Researcher: The target is an anti-sigma factor antagonist from Candidatus Marinimicrobia: MKFENEVLNETLIIRVKDTTFDARGVKQFKRDMFLAISESDFKNIIVNLENVRMVDSTGLGGLLFAKRQTDIRGGRCYLVNPKSRIVSLLKISKLENIFDVVDTEQAALEAIA

The starting antibody Fv, numbered sequentially along each chain, is: VH: QVQLLESGAELARPGASVKLSCKASGYNFANHLMQWVRQRPGQGLEWIGAIYPKNGGSRYSQKFKGKATLTADTSSSTASMQLSSLASEDSAVYYCARLGGRRDYWGQGTSVTVSS VL: DIQMTQSPSSLSASLGGKVTITCKANQDIDSLIAWYQHKPGKGPRLLIYYASSLQSGISSRFSGSGSGRDYSFSISNLEPEDAATYYCLQLEDYPLTFGGGTKLEIK

Predicted structure:
């Protein structure tokens, strides 16, 4: 699974480039974040889901891992452009109020600023 | 070179409080978690909690809530832990550390001895 | 909380030999585990991060492996300086938790 990562203004931006976010992709996602947390100056995380069509329960675990990293730092975890199926999964899992959902990365960055 | 330099050994009576310090150098102190770990005599390592110095956000292991209070002063690059209501069980070596990822940095440890 | 069960608690081995230490988590930790060497009077020293990645400047005599809940750490070609206590640490969730430790003696 391919990711694009960027650090900007105390925010780690992780762009999921595959259409699925499942066990294999989540391992790489957590590894990349683990390394970035210790090596970069950030407290907020943006996970860009615009290309993602499917998230399974392992994928939700990955998003919760990101949330835990922002929580301990007093930062915010934004989900960018999750499709309606993913939003519904968050609701069913009682997670809809844990994440900040926005339409674009720019909207997330403006809310952080 | 990153350094974490901890304050000197503490001798305290039961019921007292002590404040341990950890001065950081060689990195951006404000933007990295500072974590605290202890080791009681003959025991393993225990995680106490962490603080994000820039905003003071902190989290504690349940065991140490009410016992430990973490603070940070970004102007002096110093993290501090206050231990309150000391008992003999609080006698230990206390470490500050920057944990996670490819590199860790640890202080040399501060010995706290609580005796009646 | 995630519990880490480390085995054995103590170990005695000969120079030039090899030892293996294990940690088992009570849930999947996705390779978010580190291994430390701890000697009296000093802070712990990171040897292995992310289950199997060797820290810069650490001898390749140290190695780590595992996945899911089950992780192993080995030291080959034992040297006298390897006498220490070794700990695993899980980094999946807070509170962070260490294994109980393994004291290694060299005969």
């Amino acid at each position: 699974m391919k990711f694009e990562n960027e650090v900007l203004n105390e925010t780690l931006i992780i762009r999921v480039k595959d259409t699925t976010f499942d066990a294999r992709g989540v391992k790489q996602f957590k590894r990349d974040m683990f390394l970035a947390i210790s090596e970069s100056d950030f407290k907020n995380i943006i996970v860009n889901l615009e290309n993602v069509r499917m998230v399974d329960s392992t994928g939700l675990g990955g998003l919760l891992f990101a949330k835990r990293q922002t929580d301990i730092r007093g930062g915010r975890c934004y989900l960018v452009n999750p499709k309606s199926r993913i939003v519904s999964l968050l609701k069913i899992s009682k997670l809809e109020n844990i994440f900040d959902v926005v339409d674009t990365e720019q909207a997330a960055l403006e809310a952080i600023a | 070179q990153v350094q974490l330099l901890e304050s000197g050994a503490e001798l305290a009576r039961p019921g007292a409080s002590v404040k341990l310090s950890c001065k950081a150098s060689g990195y951006n102190f404000a933007n990295h978690l500072m974590q605290w770990v202890r080791q009681r005599p003959g025991q393993g390592l225990e995680w106490i909690g962490a603080i994000y110095p820039k905003n003071g956000g902190s989290r504690y292991s349940q065991k140490f809530k009410g016992k430990a209070t973490l603070t940070a002063d970004t102007s002096s690059s110093t993290a501090s832990m206050q231990l309150s209501s000391l008992a003999s069980e609080d006698s230990a070596v206390y470490y500050c550390a920057r944990l996670g990822g490819r590199r860790d940095y640890w202080g040399q440890g501060t010995s706290v001895t609580v005796s009646s | 909380d995630i519990q880490m069960t480390q085995s054995p608690s103590s170990l005695s081995a000969s120079l030039g030999g090899k030892v293996t230490i294990t940690c088992k988590a009570n849930q999947d930790i996705d390779s978010l585990i580190a291994w430390y060497q701890h000697k009296p009077g000093k802070g712990p020293r990171l040897l292995i991060y992310y289950a199997s990645s060797l820290q810069s400047g650490i001898s390749s005599r140290f190695s780590g492996s595992g996945s899911g809940r089950d992780y192993s750490f080995s030291i080959s070609n034992l040297e006298p300086e390897d006498a220490a206590t070794y700990y695993c640490l899980q980094l999946e969730d807070y509170p962070l938790t260490f294994g109980g430790g393994t004291k290694l003696e060299i005969k």

All structures and outcomes here come from computation, not experiment.

The first variant has threonine in place of VH Ser58, a CDR-H2 residue with no stable target contact. True or false: it would outperform the starting design.

Modeller: False, the two are predicted to tie, so the start remains the running best. Threonine finds no lasting partner either, which probably explains the tie.

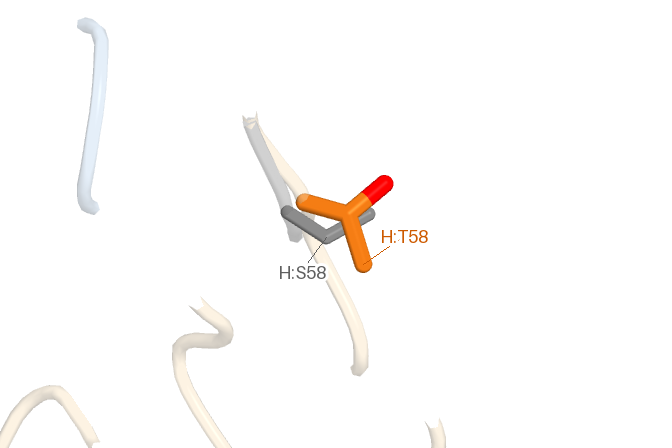
Threonine in place of VH Ser58, with the old side chain gray, the new one orange and no target residue (blue elsewhere) near enough to draw. These views use one predicted model apiece and draw its polar contacts as dashes; a bond that most other predictions lack is treated as absent in the text.

Researcher: In CDR-L3, VL Asp93 forms a salt bridge with target Arg68, and VL Tyr94 rests against target Ile72. Does putting threonine in place of Asp93 and glutamate in place of Tyr94 damage the interface?

Modeller: Yes, predicted binding suffers badly. Neither new residue keeps hold of the target. Losing both charge pairing and nonpolar contact is a plausible cause, though their shares can't be separated.

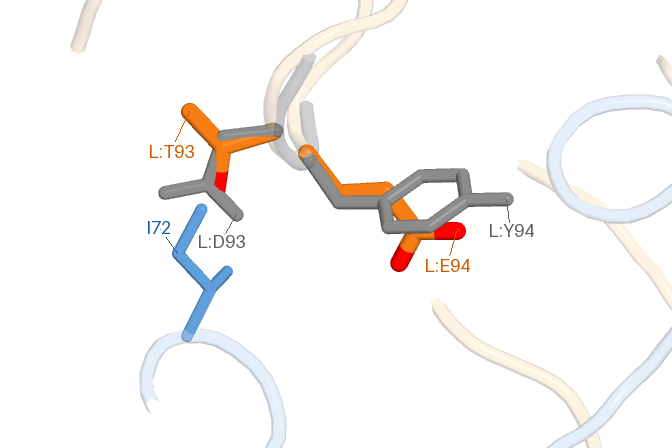
Threonine and glutamate in place of VL Asp93 and Tyr94 near target Ile72, with the old binder overlaid on the new pose.

Researcher: In CDR-H2, VH Tyr52 lies against target Lys43 and Arg73, and VH Arg59 against target Ile72. What is the expected outcome of aspartate in place of Tyr52 with phenylalanine in place of Arg59?

Modeller: Probably greatly diminished binding. No reliable bound arrangement emerges, so there are no new contacts to interpret.

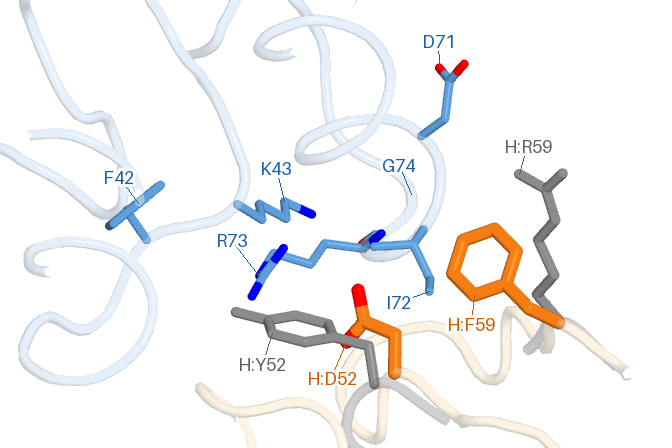
Aspartate and phenylalanine in place of VH Tyr52 and Arg59, overlaid on the earlier pose near target Lys43, Ile72 and Arg73.

Researcher: Next come aspartate in place of VH Gly100, whose CDR-H3 backbone hydrogen-bonds to target Ser38, and tyrosine in place of VL Asp93, the partner of target Arg68. True or false: this variant would outperform the running best.

Modeller: False, it is predicted to fall far short, and its placement on the target is uncertain. Aspartate may crowd a spot suited to glycine, but the other mutation could contribute.

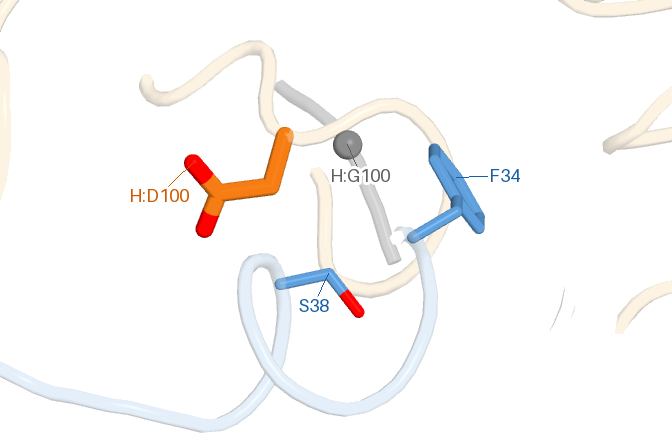
Aspartate in place of VH Gly100, near target Phe34 and Ser38.

Researcher: VL Ser53 in CDR-L2 only grazes target Arg31. Does aspartate in place of Ser53 damage the interface?

Modeller: No, predicted binding benefits, and this becomes the running best. Aspartate forms a salt bridge with target Arg31, so the gain likely comes from giving that positive charge a negative partner.

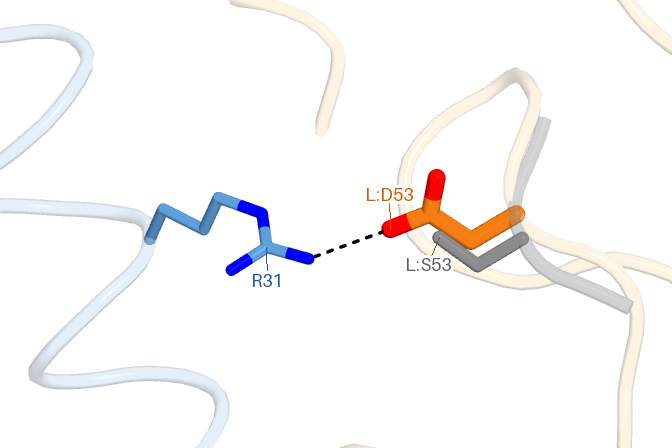
Aspartate in place of VL Ser53, beside target Arg31.

Researcher: VH Asn55 hydrogen-bonds to the backbone of target Arg73. VL Glu92 forms salt bridges with target Lys30 and Arg68, plus a backbone hydrogen bond to the latter. What is expected from threonine in place of Asn55 with aspartate in place of Glu92?

Modeller: Probably improved binding, and both mutations join the running best. The earlier interactions persist, and threonine also leans on target Lys43. That added packing may help, or the shorter acid may hold its partners with less flexibility, but neither mutation is tested alone.

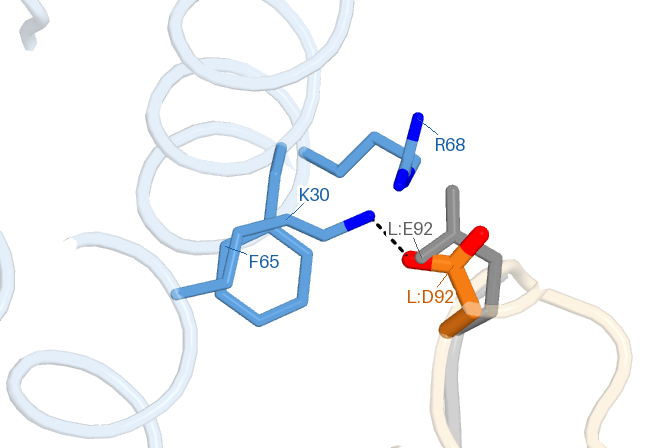
Aspartate in place of VL Glu92, near target Lys30, Phe65 and Arg68.

Researcher: VH Leu33 in CDR-H1 sits against target Ile72 and Arg73. True or false: valine in place of Leu33 would outperform the running best.

Modeller: False, it is predicted to underperform. Valine still touches target Ile72 but loses Arg73, apparently being too short to span both. VH Lys54 also stops packing against target Glu10.

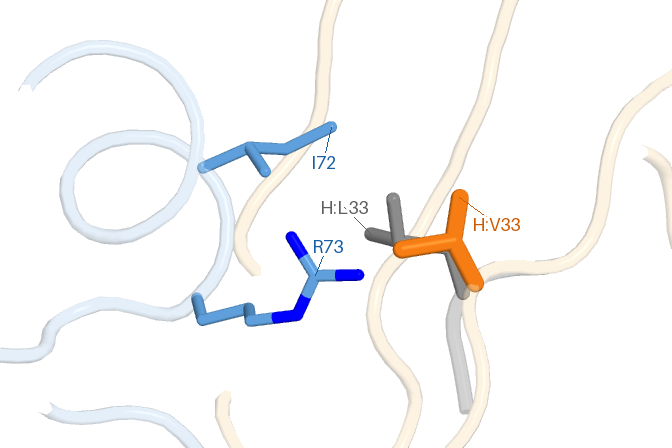
Valine in place of VH Leu33, near target Ile72 and Arg73.

Researcher: VH Asn31 touches target Asp41, while VL Leu32 in CDR-L1 nestles against target Lys30, Phe34 and Phe65. Does serine in place of Asn31 with valine in place of Leu32 harm the interface?

Modeller: No, predicted binding holds, and the running best stays. Serine still meets target Asp41. Valine loses target Phe65 but keeps Lys30 and Phe34, perhaps preserving enough nonpolar contact.

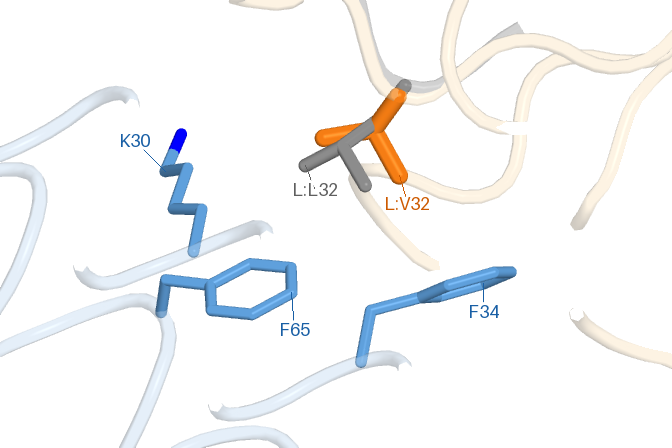
Valine in place of VL Leu32, near target Lys30, Phe34 and Phe65.

Researcher: At that same patch, what is the expected outcome of glutamine in place of VL Leu32?

Modeller: Probably sharply diminished binding. Glutamine retains only target Phe65, and VL Leu91 also loses target Phe34. A polar amide seems poorly suited to covering these aromatic rings.

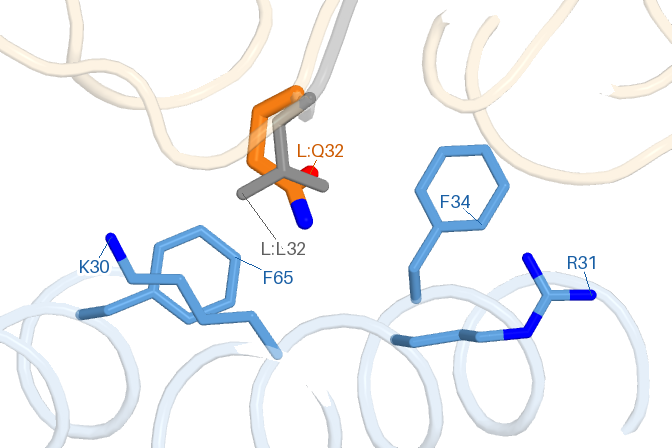
Glutamine in place of VL Leu32, near target Lys30, Arg31, Phe34 and Phe65.

Researcher: Take serine in place of VH Asn31, beside target Asp41, with leucine in place of VL Ile33, which has no consistent target contact. True or false: this would beat the running best.

Modeller: False, a tie is predicted, so neither is kept. Serine maintains the contact and leucine stays out of the interface, which likely leaves little changed.

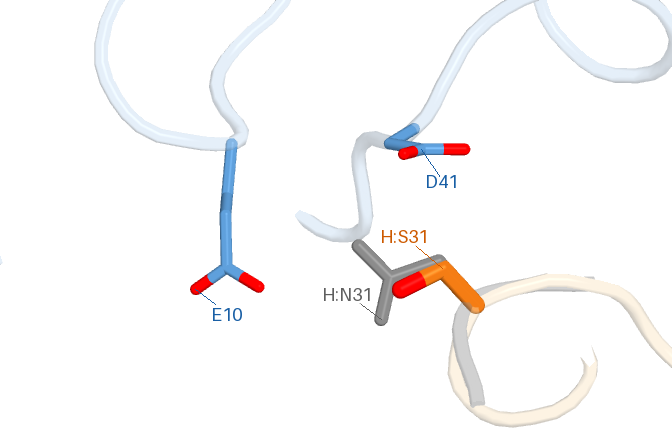
Serine in place of VH Asn31, near target Glu10 and Asp41.

Researcher: VH Tyr52 contacts target Lys43 and Arg73. VL Tyr50 lies along target Lys27 and Arg31, hydrogen-bonding to the Lys27 backbone. Does lysine in place of each tyrosine damage the interface?

Modeller: Yes, predicted binding suffers severely, and no dependable pose appears. Repulsion is a reasonable guess, since both mutations put positive charge where an aromatic ring met basic target residues.

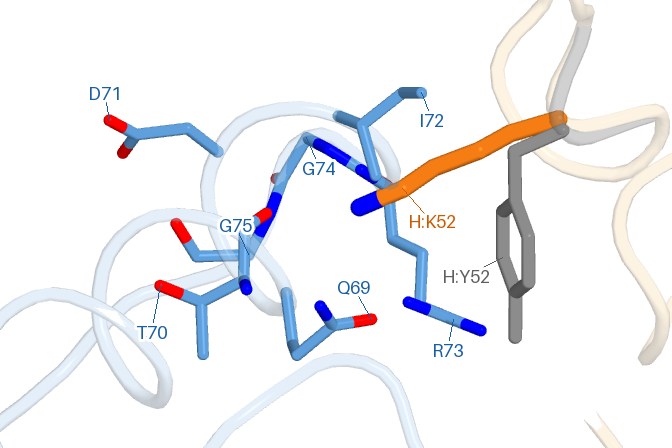
Lysine in place of VH Tyr52, overlaid on the earlier pose near target Asp71, Ile72 and Arg73.

Researcher: VH Ser58 now just brushes target Ile72, and VL Asp93 still pairs with target Arg68. What is expected from isoleucine in place of Ser58 with phenylalanine in place of Asp93?

Modeller: Probably unchanged binding, so the running best stands. Isoleucine remains marginal. Phenylalanine gives up the salt bridge but stays against target Arg68, while VL Tyr94 gains a hydrogen bond to target Gln69, which may compensate.

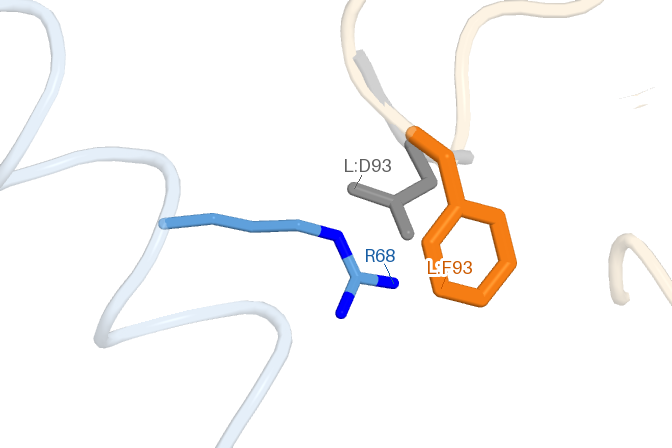
Phenylalanine in place of VL Asp93, beside target Arg68.

Researcher: True or false: serine in place of VH Asn31 alone, at its contact with target Asp41, would outperform the running best.

Modeller: False, they are predicted to tie, and asparagine stays. Serine keeps the contact, although VH His32 loses its hydrogen bond to target Asp41. Either small polar residue seems adequate.

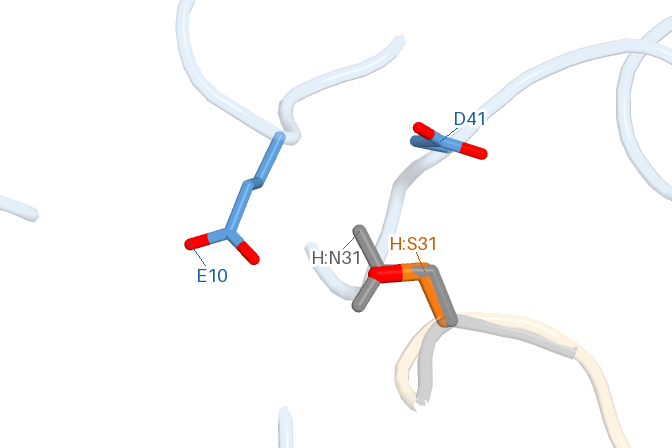
Serine in place of VH Asn31, with target Glu10 and Asp41.

Researcher: VH Ala50 in CDR-H2 scarcely reaches target Ile72. Does methionine in place of Ala50 damage the interface?

Modeller: Yes, predicted binding suffers greatly. Methionine does press against target Ile72, but VH Tyr52 and Lys54 lose their packing against target Lys43 and Glu10, respectively, and VH Thr55 loses its hydrogen bond to target Arg73. VH Arg102 also ends up near the like-charged target Arg31. The extra bulk probably shifts the surrounding fit.

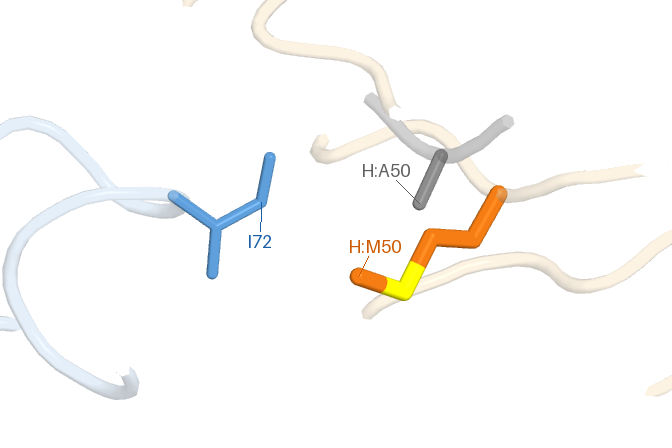
Methionine in place of VH Ala50, beside target Ile72.

Researcher: VH His32 hydrogen-bonds to target Asp41, and VL Leu32 covers target Lys30, Phe34 and Phe65. What is expected from serine in place of VH His32 with valine in place of VL Leu32?

Modeller: Probably diminished binding. Those contacts all survive, and VH Arg103 even gains one with target Ser38, so contacts don't explain the drop. Valine's part in an earlier tie casts suspicion on the serine, without isolating it.

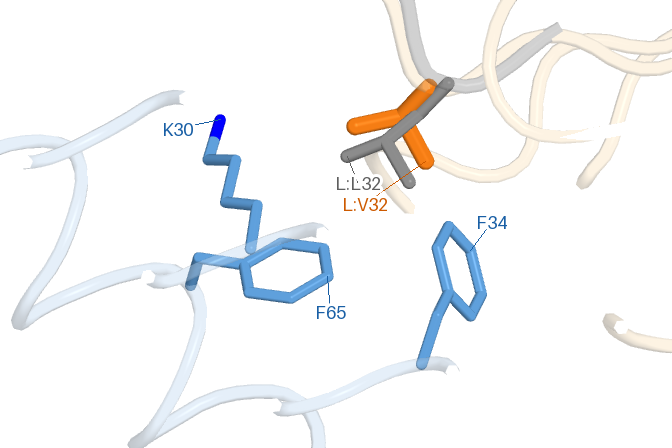
Valine in place of VL Leu32, with target Lys30, Phe34 and Phe65.

Researcher: Which design is best overall?

Modeller: The one with aspartate in place of VL Ser53, aspartate in place of VL Glu92 and threonine in place of VH Asn55. It is predicted to bind far better than the start, with a confidently modelled interface.

Its sequence is: VH: QVQLLESGAELARPGASVKLSCKASGYNFANHLMQWVRQRPGQGLEWIGAIYPKTGGSRYSQKFKGKATLTADTSSSTASMQLSSLASEDSAVYYCARLGGRRDYWGQGTSVTVSS VL: DIQMTQSPSSLSASLGGKVTITCKANQDIDSLIAWYQHKPGKGPRLLIYYASDLQSGISSRFSGSGSGRDYSFSISNLEPEDAATYYCLQLDDYPLTFGGGTKLEIK

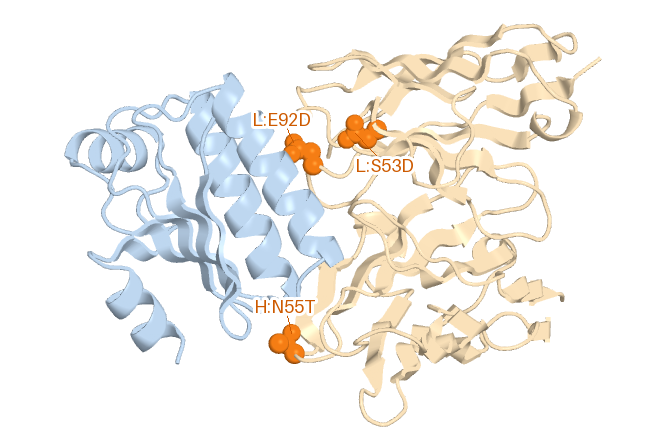
The final complex, with the target pale blue, the binder pale orange and the mutated side chains as orange spheres.

Researcher: What does this target want from a binder?

Modeller: The predictions favor acidic residues facing its basic ones: VL Asp53 at target Arg31, VL Asp30 at target Lys30, and VL Asp92 at target Lys30 and Arg68. The charge at VL 93 looks less essential, since a variant with phenylalanine there ties.

They also favor nonpolar cover, with VL Leu32 and Leu91 over target Phe34, VL Tyr94 on target Ile72, and VH Leu33 long enough to span target Ile72 and Arg73. The best design keeps tyrosines at VH 52 and VL 50 against basic side chains, a hydrogen-bonding threonine at VH 55, and polar VH Asn28, Asn31 and His32 around target Asp41.

They argue against a polar residue like glutamine at VL 32, shortening VH Leu33 and adding bulk at VH 50. Paired mutations suggest, less certainly, avoiding charged replacements for VH Tyr52, VH Gly100, VL Tyr50 and VL Tyr94.